A binder to this site on a carrier domain-containing protein from Amycolatopsis must accommodate mixed chemistry. Aromatic and aliphatic side chains lie close to carboxylates on the helices, and an adjoining loop presents polar backbone. Covering the nonpolar surface risks cutting charged groups off from water without giving them a partner.

The target sequence is: MFRRRTKSVDGPVTEEYLRDWLTDQLAARLDLPVPEIDPDKDFESYGMDSRAGMQISGKLEKLLERRLSPAILYEHHSINELVDHLMNGGDDNG

The starting binder, a nanobody numbered sequentially along its chain, is: DVQLVESGGGLVQPGGSLRLSCAASGDISSVYAMGWYRQAPGKQRELVATIRISGVADYADSVKGRFTISRDNAKNTVYLQMNSLRPEDTAVYYCNAAVIMPGLYLKNYWGQGTLVTVSS

This is the structural model for those sequences.
Amino acid sequence: MFRRRTKSVDGPVTEEYLRDWLTDQLAARLDLPVPEIDPDKDFESYGMDSRAGMQISGKLEKLLERRLSPAILYEHHSINELVDHLMNGGDDNG
Amino acid sequence: DVQLVESGGGLVQPGGSLRLSCAASGDISSVYAMGWYRQAPGKQRELVATIRISGVADYADSVKGRFTISRDNAKNTVYLQMNSLRPEDTAVYYCNAAVIMPGLYLKNYWGQGTLVTVSS
Repeated sequence: MFRRRTKSVDGPVTEEYLRDWLTDQLAARLDLPVPEIDPDKDFESYGMDSRAGMQISGKLEKLLERRLSPAILYEHHSINELVDHLMNGGDDNG
Repeated sequence: DVQLVESGGGLVQPGGSLRLSCAASGDISSVYAMGWYRQAPGKQRELVATIRISGVADYADSVKGRFTISRDNAKNTVYLQMNSLRPEDTAVYYCNAAVIMPGLYLKNYWGQGTLVTVSS
């Protein structure tokens, strides 16, 4: 298990924070313990329905202050893929 | 804004115990995690323990096995149980709340601190 860095300073959210946030959101929506959330596992493999997916994408839109593709959780299949896209990917308006 | 009020500090002998409390109020719906930091004279503030709203806790190596962080969601309060205290634990202990703001911006709120002194 890797140690996490402290996040005690104000500023841009790191990939680690966003990954943890998504993990906590997925755990809550699926009513699963956090350790059962695998950041490399496909969202579909959890049996997540479209309502849970829309709830998560809606919260992401508010957090990012921008519109997201309605299919973003189908285009980026796992927490790690989604975080990588959101933090290192290009503009979504293309 | 988030307001944080710490309590529970004091003077204790080596090997003793203290329990710190931190009550959060204000715009607490966006709080992602809470934690405890400490600052000894002449040193920089350092992490002691954090707890995410999900209950996931993390600790500095120097306090693992001796300190326990916990959260009472109904009271919006976090606790730090400090056991087997050592003179090097002497510091002002600060409660922290981390909020993920719109625009992916991390904002930290701090309490005023509570002094813990471990001495004979």

All structures and binding effects described here come from computational prediction, not from experiment. Each candidate is built on the baseline, the best design up to that point, and compared with it. At the outset, the binder's CDR3 runs along the target's Ser8 to Val13 loop and reaches Leu63, while CDR1 and CDR2 face the helix bearing Tyr17, Asp20, Trp21 and Asp24.

The first candidate combines P102S and Y105T in CDR3, where Pro102 rests against target Glu65 and Tyr105 covers target Asp10 and Gly11. It is predicted to associate less readily than the baseline. Ser102 hydrogen bonds to the target's Glu65 and Lys62 backbone, but Thr105 only grazes the target loop. Lost aromatic coverage or lost proline rigidity could outweigh the new bonds.

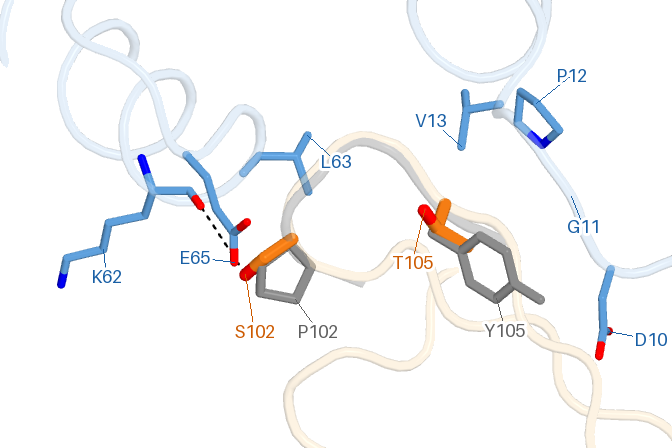
P102S and Y105T near target Asp10, Gly11, Lys62 and Glu65, with old side chains gray, new ones orange and target residues blue. Throughout, dashed lines are the polar contacts of just the one model drawn; the discussion ignores those that don't recur across predictions.

G103S adds a side chain to a CDR3 glycine whose backbone bonds to that of target Leu63. Predicted binding is essentially unchanged, and the baseline stands. Ser103 keeps that bond and adds one to target Glu65, while framework Tyr37 gains one to the target's Ser8 backbone. Such bonds may merely replace those made with water.

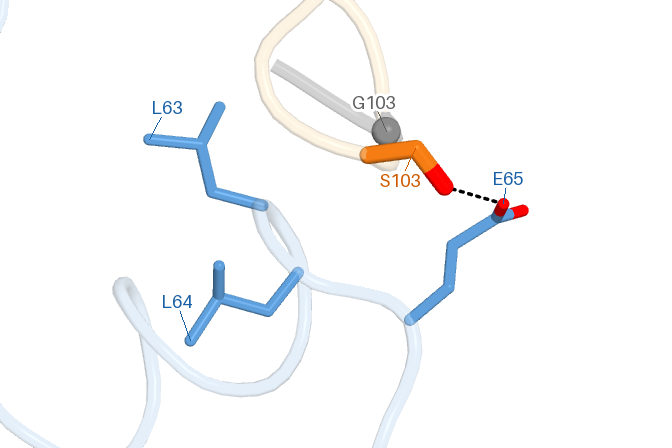
G103S beside target Leu63, Leu64 and Glu65.

The next candidate pairs Y32F with N108D. In CDR1, Tyr32 lies against target Tyr17, Asp20 and Trp21; in CDR3, Asn108 touches target Ser8 and hydrogen bonds to Val9 and Asp10. The pair makes a poorer predicted binder than the baseline. Phe32 retains the ring's contacts, whereas Asp108 sets a negative charge beside target Asp10. Repulsion is the likelier cause, although neither swap is isolated.

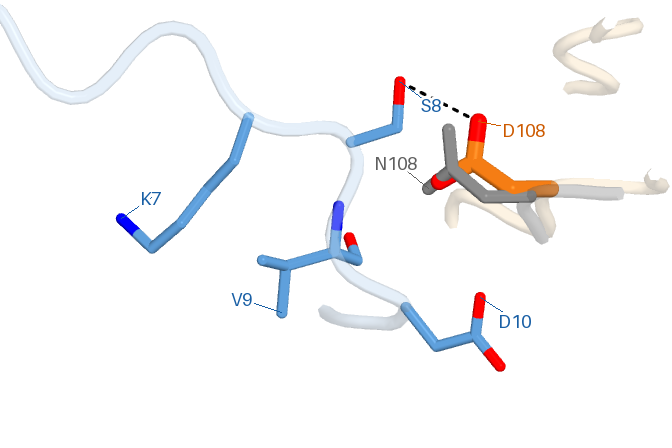
N108D beside target Ser8, Val9 and Asp10.

L106F enlarges a CDR3 leucine that contacts target Tyr17 and bonds through its backbone to target Gly11. The variant ranks below the baseline for predicted binding. Phe106 keeps these contacts and reaches target Val13, while binder Leu104 loses touch with target Leu18. The contacts give no clear explanation, though the ring may fit poorly.

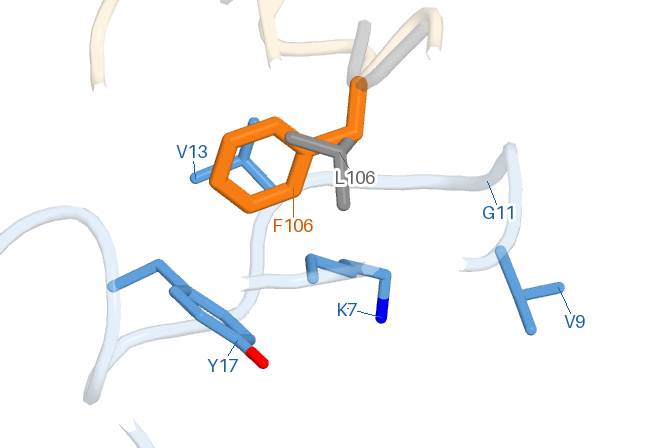
L106F near target Gly11, Val13 and Tyr17.

S54K and Y105K replace the CDR2 serine that hydrogen bonds to target Asp24 and the tyrosine over target Asp10 and Gly11. With both swaps, the complex is expected to form less readily. Lys54 lies along target Asp24, Ala27 and Val34 without the hydrogen bond, and Lys105 scarcely meets the loop. Neither forms a salt bridge, suggesting that positive charge near an acid is not enough.

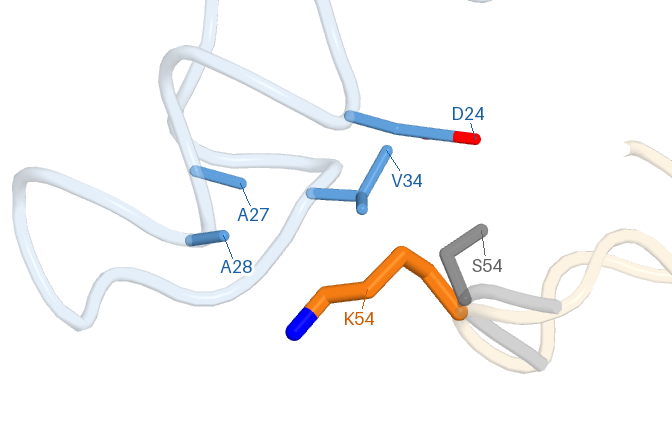
S54K near target Asp24, Ala27 and Val34.

Another candidate carries R52N and I100D. Arg52 in CDR2 forms salt bridges with target Asp20 and Asp24, and Ile100 in CDR3 nestles against target Val13, Trp21 and Leu63. The variant is predicted to associate far less readily than the baseline. No reliable bound arrangement emerges, so its contacts are unknown. Removing the charge pairing or putting a carboxylate on a hydrophobic patch could each be responsible.

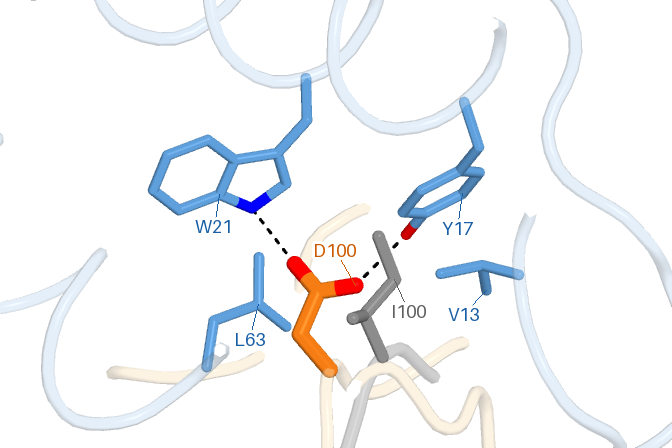
I100D with target Val13, Tyr17, Trp21 and Leu63.

Y59E alters a CDR2 residue with no consistent target contact, and is joined by N108D at the asparagine bonded to target Val9 and Asp10. Predicted binding is severely impaired. The model cannot place this binder with confidence. Both candidates containing Asp108 fare badly, consistent with repulsion from target Asp10, and Glu59 may add to the cost near an acidic surface.

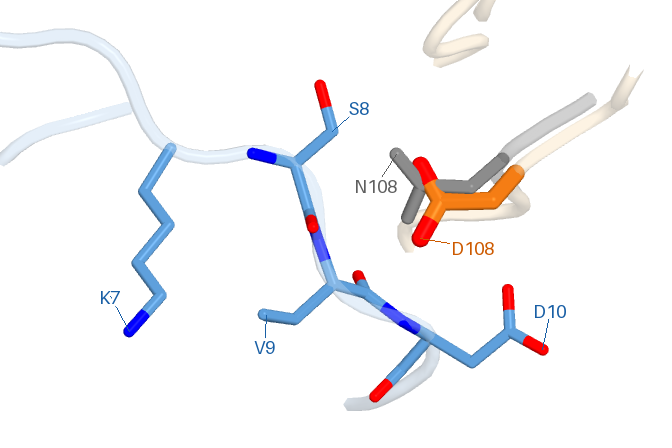
N108D with target Lys7, Ser8, Val9 and Asp10.

A98L lengthens a CDR3 alanine that makes no persistent contact with the target. The swap yields a better predicted binder and enters the baseline. Leu98 reaches target Tyr17, probably filling space beside the ring with nonpolar surface. Binder Leu104 again loses target Leu18, so that contact appears dispensable.

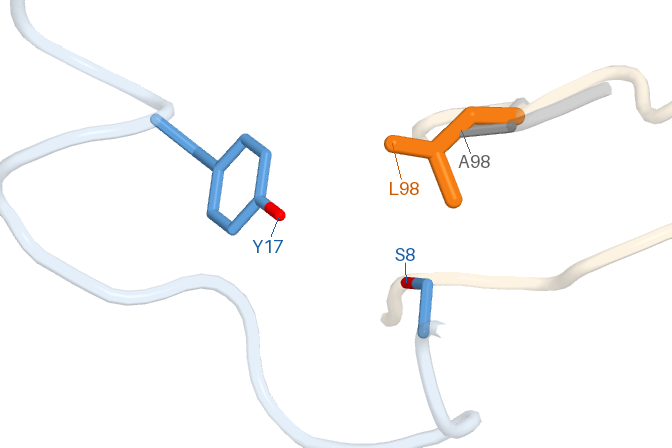
A98L near target Ser8 and Tyr17.

N108K replaces the asparagine that hydrogen bonds to target Ser8 and Asp10 in this baseline. The variant ranks far lower for predicted binding. Its position on the target is uncertain, despite a charge complementary to Asp10. Taken with the aspartate candidates, this suggests that the site suits a short, neutral amide able to donate and accept hydrogen bonds.

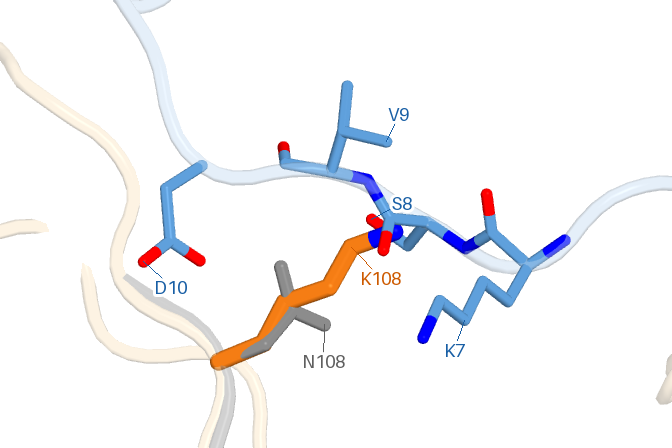
N108K, laid onto the baseline's pose, beside target Ser8, Val9 and Asp10.

Y59L and I100S change a tyrosine that now brushes target Arg5 and the isoleucine against target Val13, Trp21 and Leu63. The complex is expected to form much less readily. Leu59 makes no steady contact, and Ser100 only skims target Tyr17 and Leu63. Binder Tyr105 gains target Pro12, but Leu98 leaves target Tyr17 and Gly103 loses its bond to target Leu63. Ile100 probably seats the surrounding CDR3, although it is never changed alone.

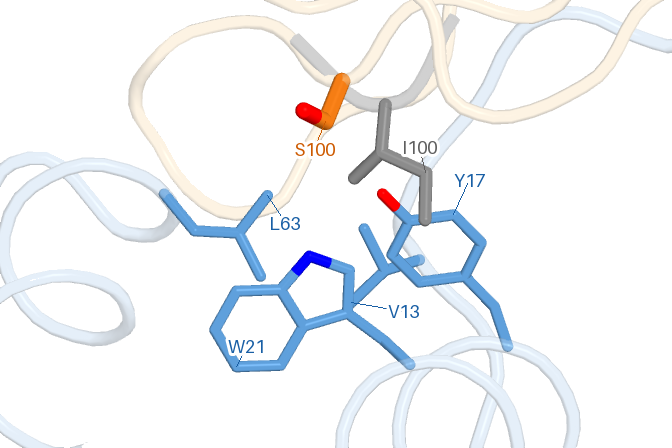
I100S near target Val13, Tyr17, Trp21 and Leu63.

The next candidate combines Y32F and A33S in CDR1. Tyr32 contacts target Tyr17, Asp20 and Trp21 and here also hydrogen bonds to Asp20, while Ala33 has no regular partner on the target. The variant is predicted to associate more readily than the baseline, and both swaps are carried forward. Phe32 keeps the packing without the hydrogen bond, and Ser33 makes no lasting contact. The contacts do not explain the gain or assign it to either swap, but the tyrosine hydroxyl seems unnecessary.

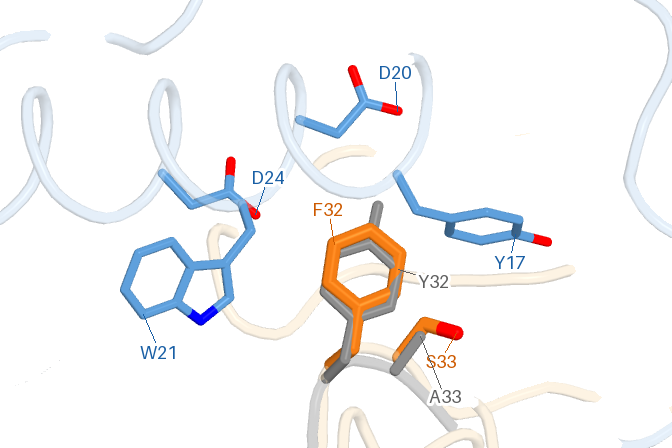
Y32F and A33S near target Tyr17, Asp20, Trp21 and Asp24.

L104H replaces a CDR3 leucine that lies against target Val13 and Leu64, with backbone bonds to target Val13 and Leu63. Modelled binding is greatly impaired. His104 keeps the packing and the Val13 bond, but bonds to the target's Leu64 backbone in place of Leu63. Binder Leu98, Ile100 and Pro102 lose target Tyr17, Trp21 and Glu65, respectively. A polar ring in this aliphatic cleft probably displaces the neighboring stretch of CDR3.

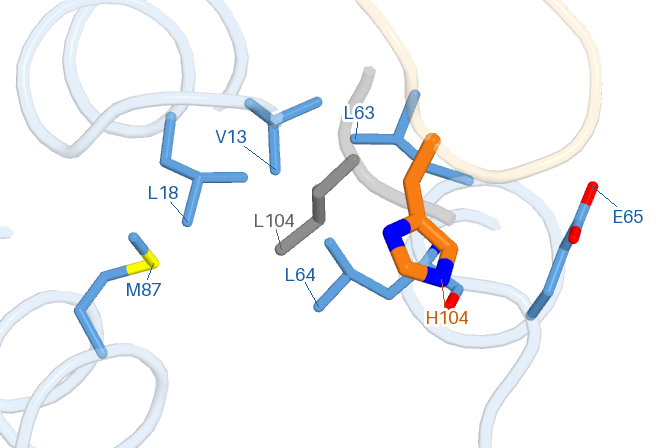
L104H among target Val13, Leu18, Leu63 and Leu64.

S54P and D58E alter CDR2, where Ser54 hydrogen bonds to target Asp24 and Asp58 just reaches target Arg5. The result is a roughly equivalent predicted binder, and neither swap is kept. Pro54 gives up the hydrogen bond but contacts target Asp24 and Val34, while the longer Glu58 forms a salt bridge with target Arg5. The effects may cancel, or both may be small.

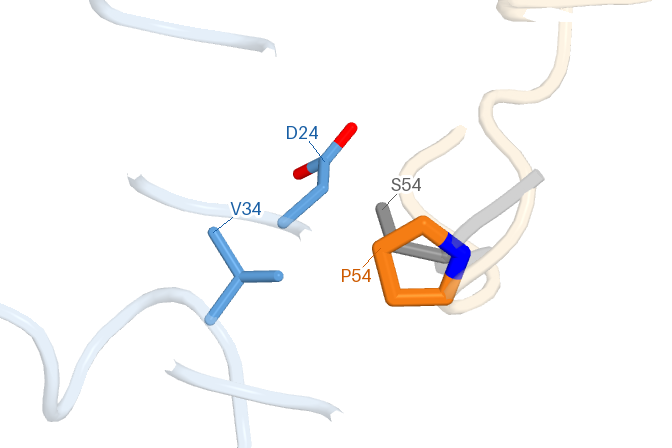
S54P beside target Asp24 and Val34.

I28L in CDR1 and V99L in CDR3 exchange aliphatic residues that have no stable contact with the target. The variant ranks higher for predicted binding and becomes the baseline. Neither leucine gains a target contact, and binder Leu104 loses its backbone bond to target Leu63. The interface does not account for the improvement; an effect on the binder's loop shape is possible.

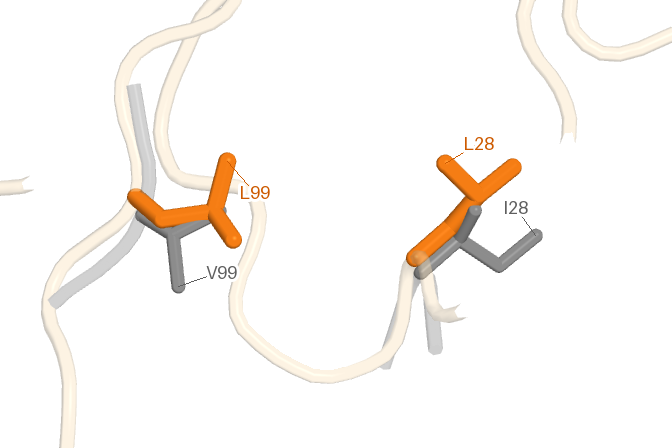
I28L and V99L, with no target residue close enough to be drawn.

L106I moves the branch point of a leucine that now contacts target Val13 and Tyr17 and retains its backbone bond to target Gly11. The complex is expected to form about as readily, and Leu106 stays. Ile106 reproduces these contacts. Given the phenylalanine result, aliphatic character and modest size seem to matter more here than branching.

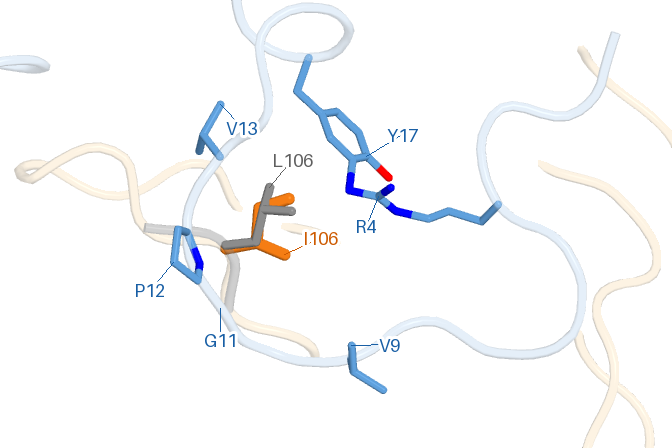
L106I near target Gly11, Val13 and Tyr17.

R52G and S54H replace the arginine paired with target Asp20 and Asp24 and the serine bonded to Asp24. The variant is predicted to associate much less readily than the baseline. Gly52 has no dependable contact. His54 bonds to the target's Asp24 backbone and spreads over its Ala27, Ala28 and Val34, and binder Ile53 also meets Asp24. This added contact probably cannot replace the salt bridges, though the swaps are not tested separately.

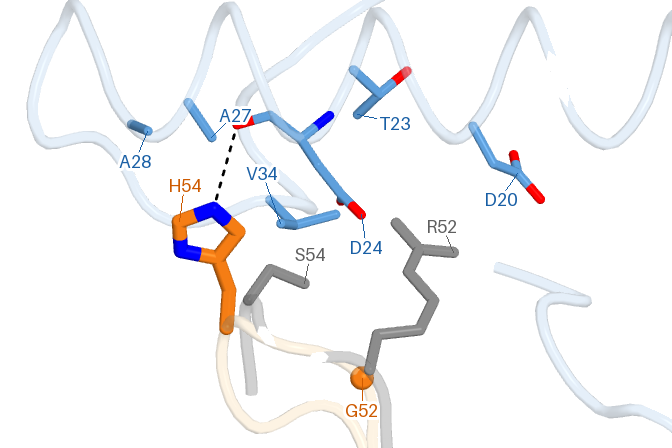
R52G and S54H near target Asp20, Asp24, Ala27, Ala28 and Val34.

The best design overall carries I28L, Y32F, A33S, A98L and V99L. Its predicted binding is far better than that of the starting nanobody, and its interface is modelled with confidence.

Its sequence is: DVQLVESGGGLVQPGGSLRLSCAASGDLSSVFSMGWYRQAPGKQRELVATIRISGVADYADSVKGRFTISRDNAKNTVYLQMNSLRPEDTAVYYCNALLIMPGLYLKNYWGQGTLVTVSS

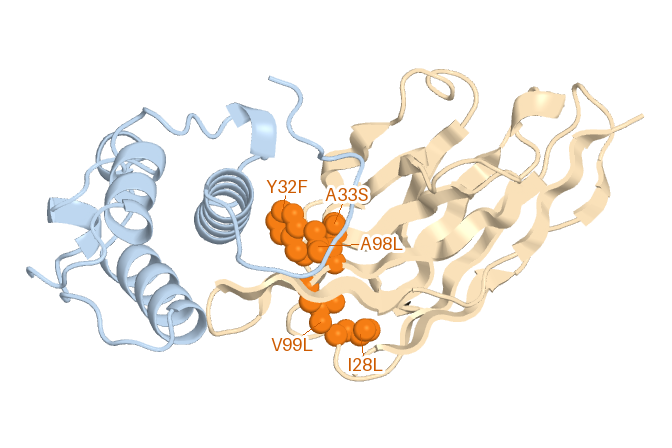
The final complex, with the target pale blue, the binder pale orange and side chains that differ from the start as orange spheres.

For this target, the predictions favor aliphatic CDR3 side chains on the hydrophobic patch: Leu98 against target Tyr17, Ile100 against target Trp21 and Leu63, Leu104 against target Val13, Leu63 and Leu64, and leucine or isoleucine at 106. Backbone bonds from binder positions 103, 104 and 106 hold this stretch along the target. An aromatic ring at binder position 32 covers target Tyr17 and Trp21 and needs no hydroxyl.

On the polar side, they favor neutral Asn108 at target Ser8 and Asp10, where Lys107 already supplies a salt bridge. They also support keeping Arg52 opposite target Asp20 and Asp24 and Tyr105 over the target loop, though both inferences rest on paired swaps. Ser33, Leu28 and Leu99 accompany predicted gains without steady target contact.

The predictions disfavor polar residues at binder positions 100 and 104, phenylalanine at 106 and either charge at 108. Extra polar bonds to target Glu65 or Arg5 bring no evident predicted benefit in these candidates, whereas the one gain traceable to a single swap extends nonpolar packing onto target Tyr17.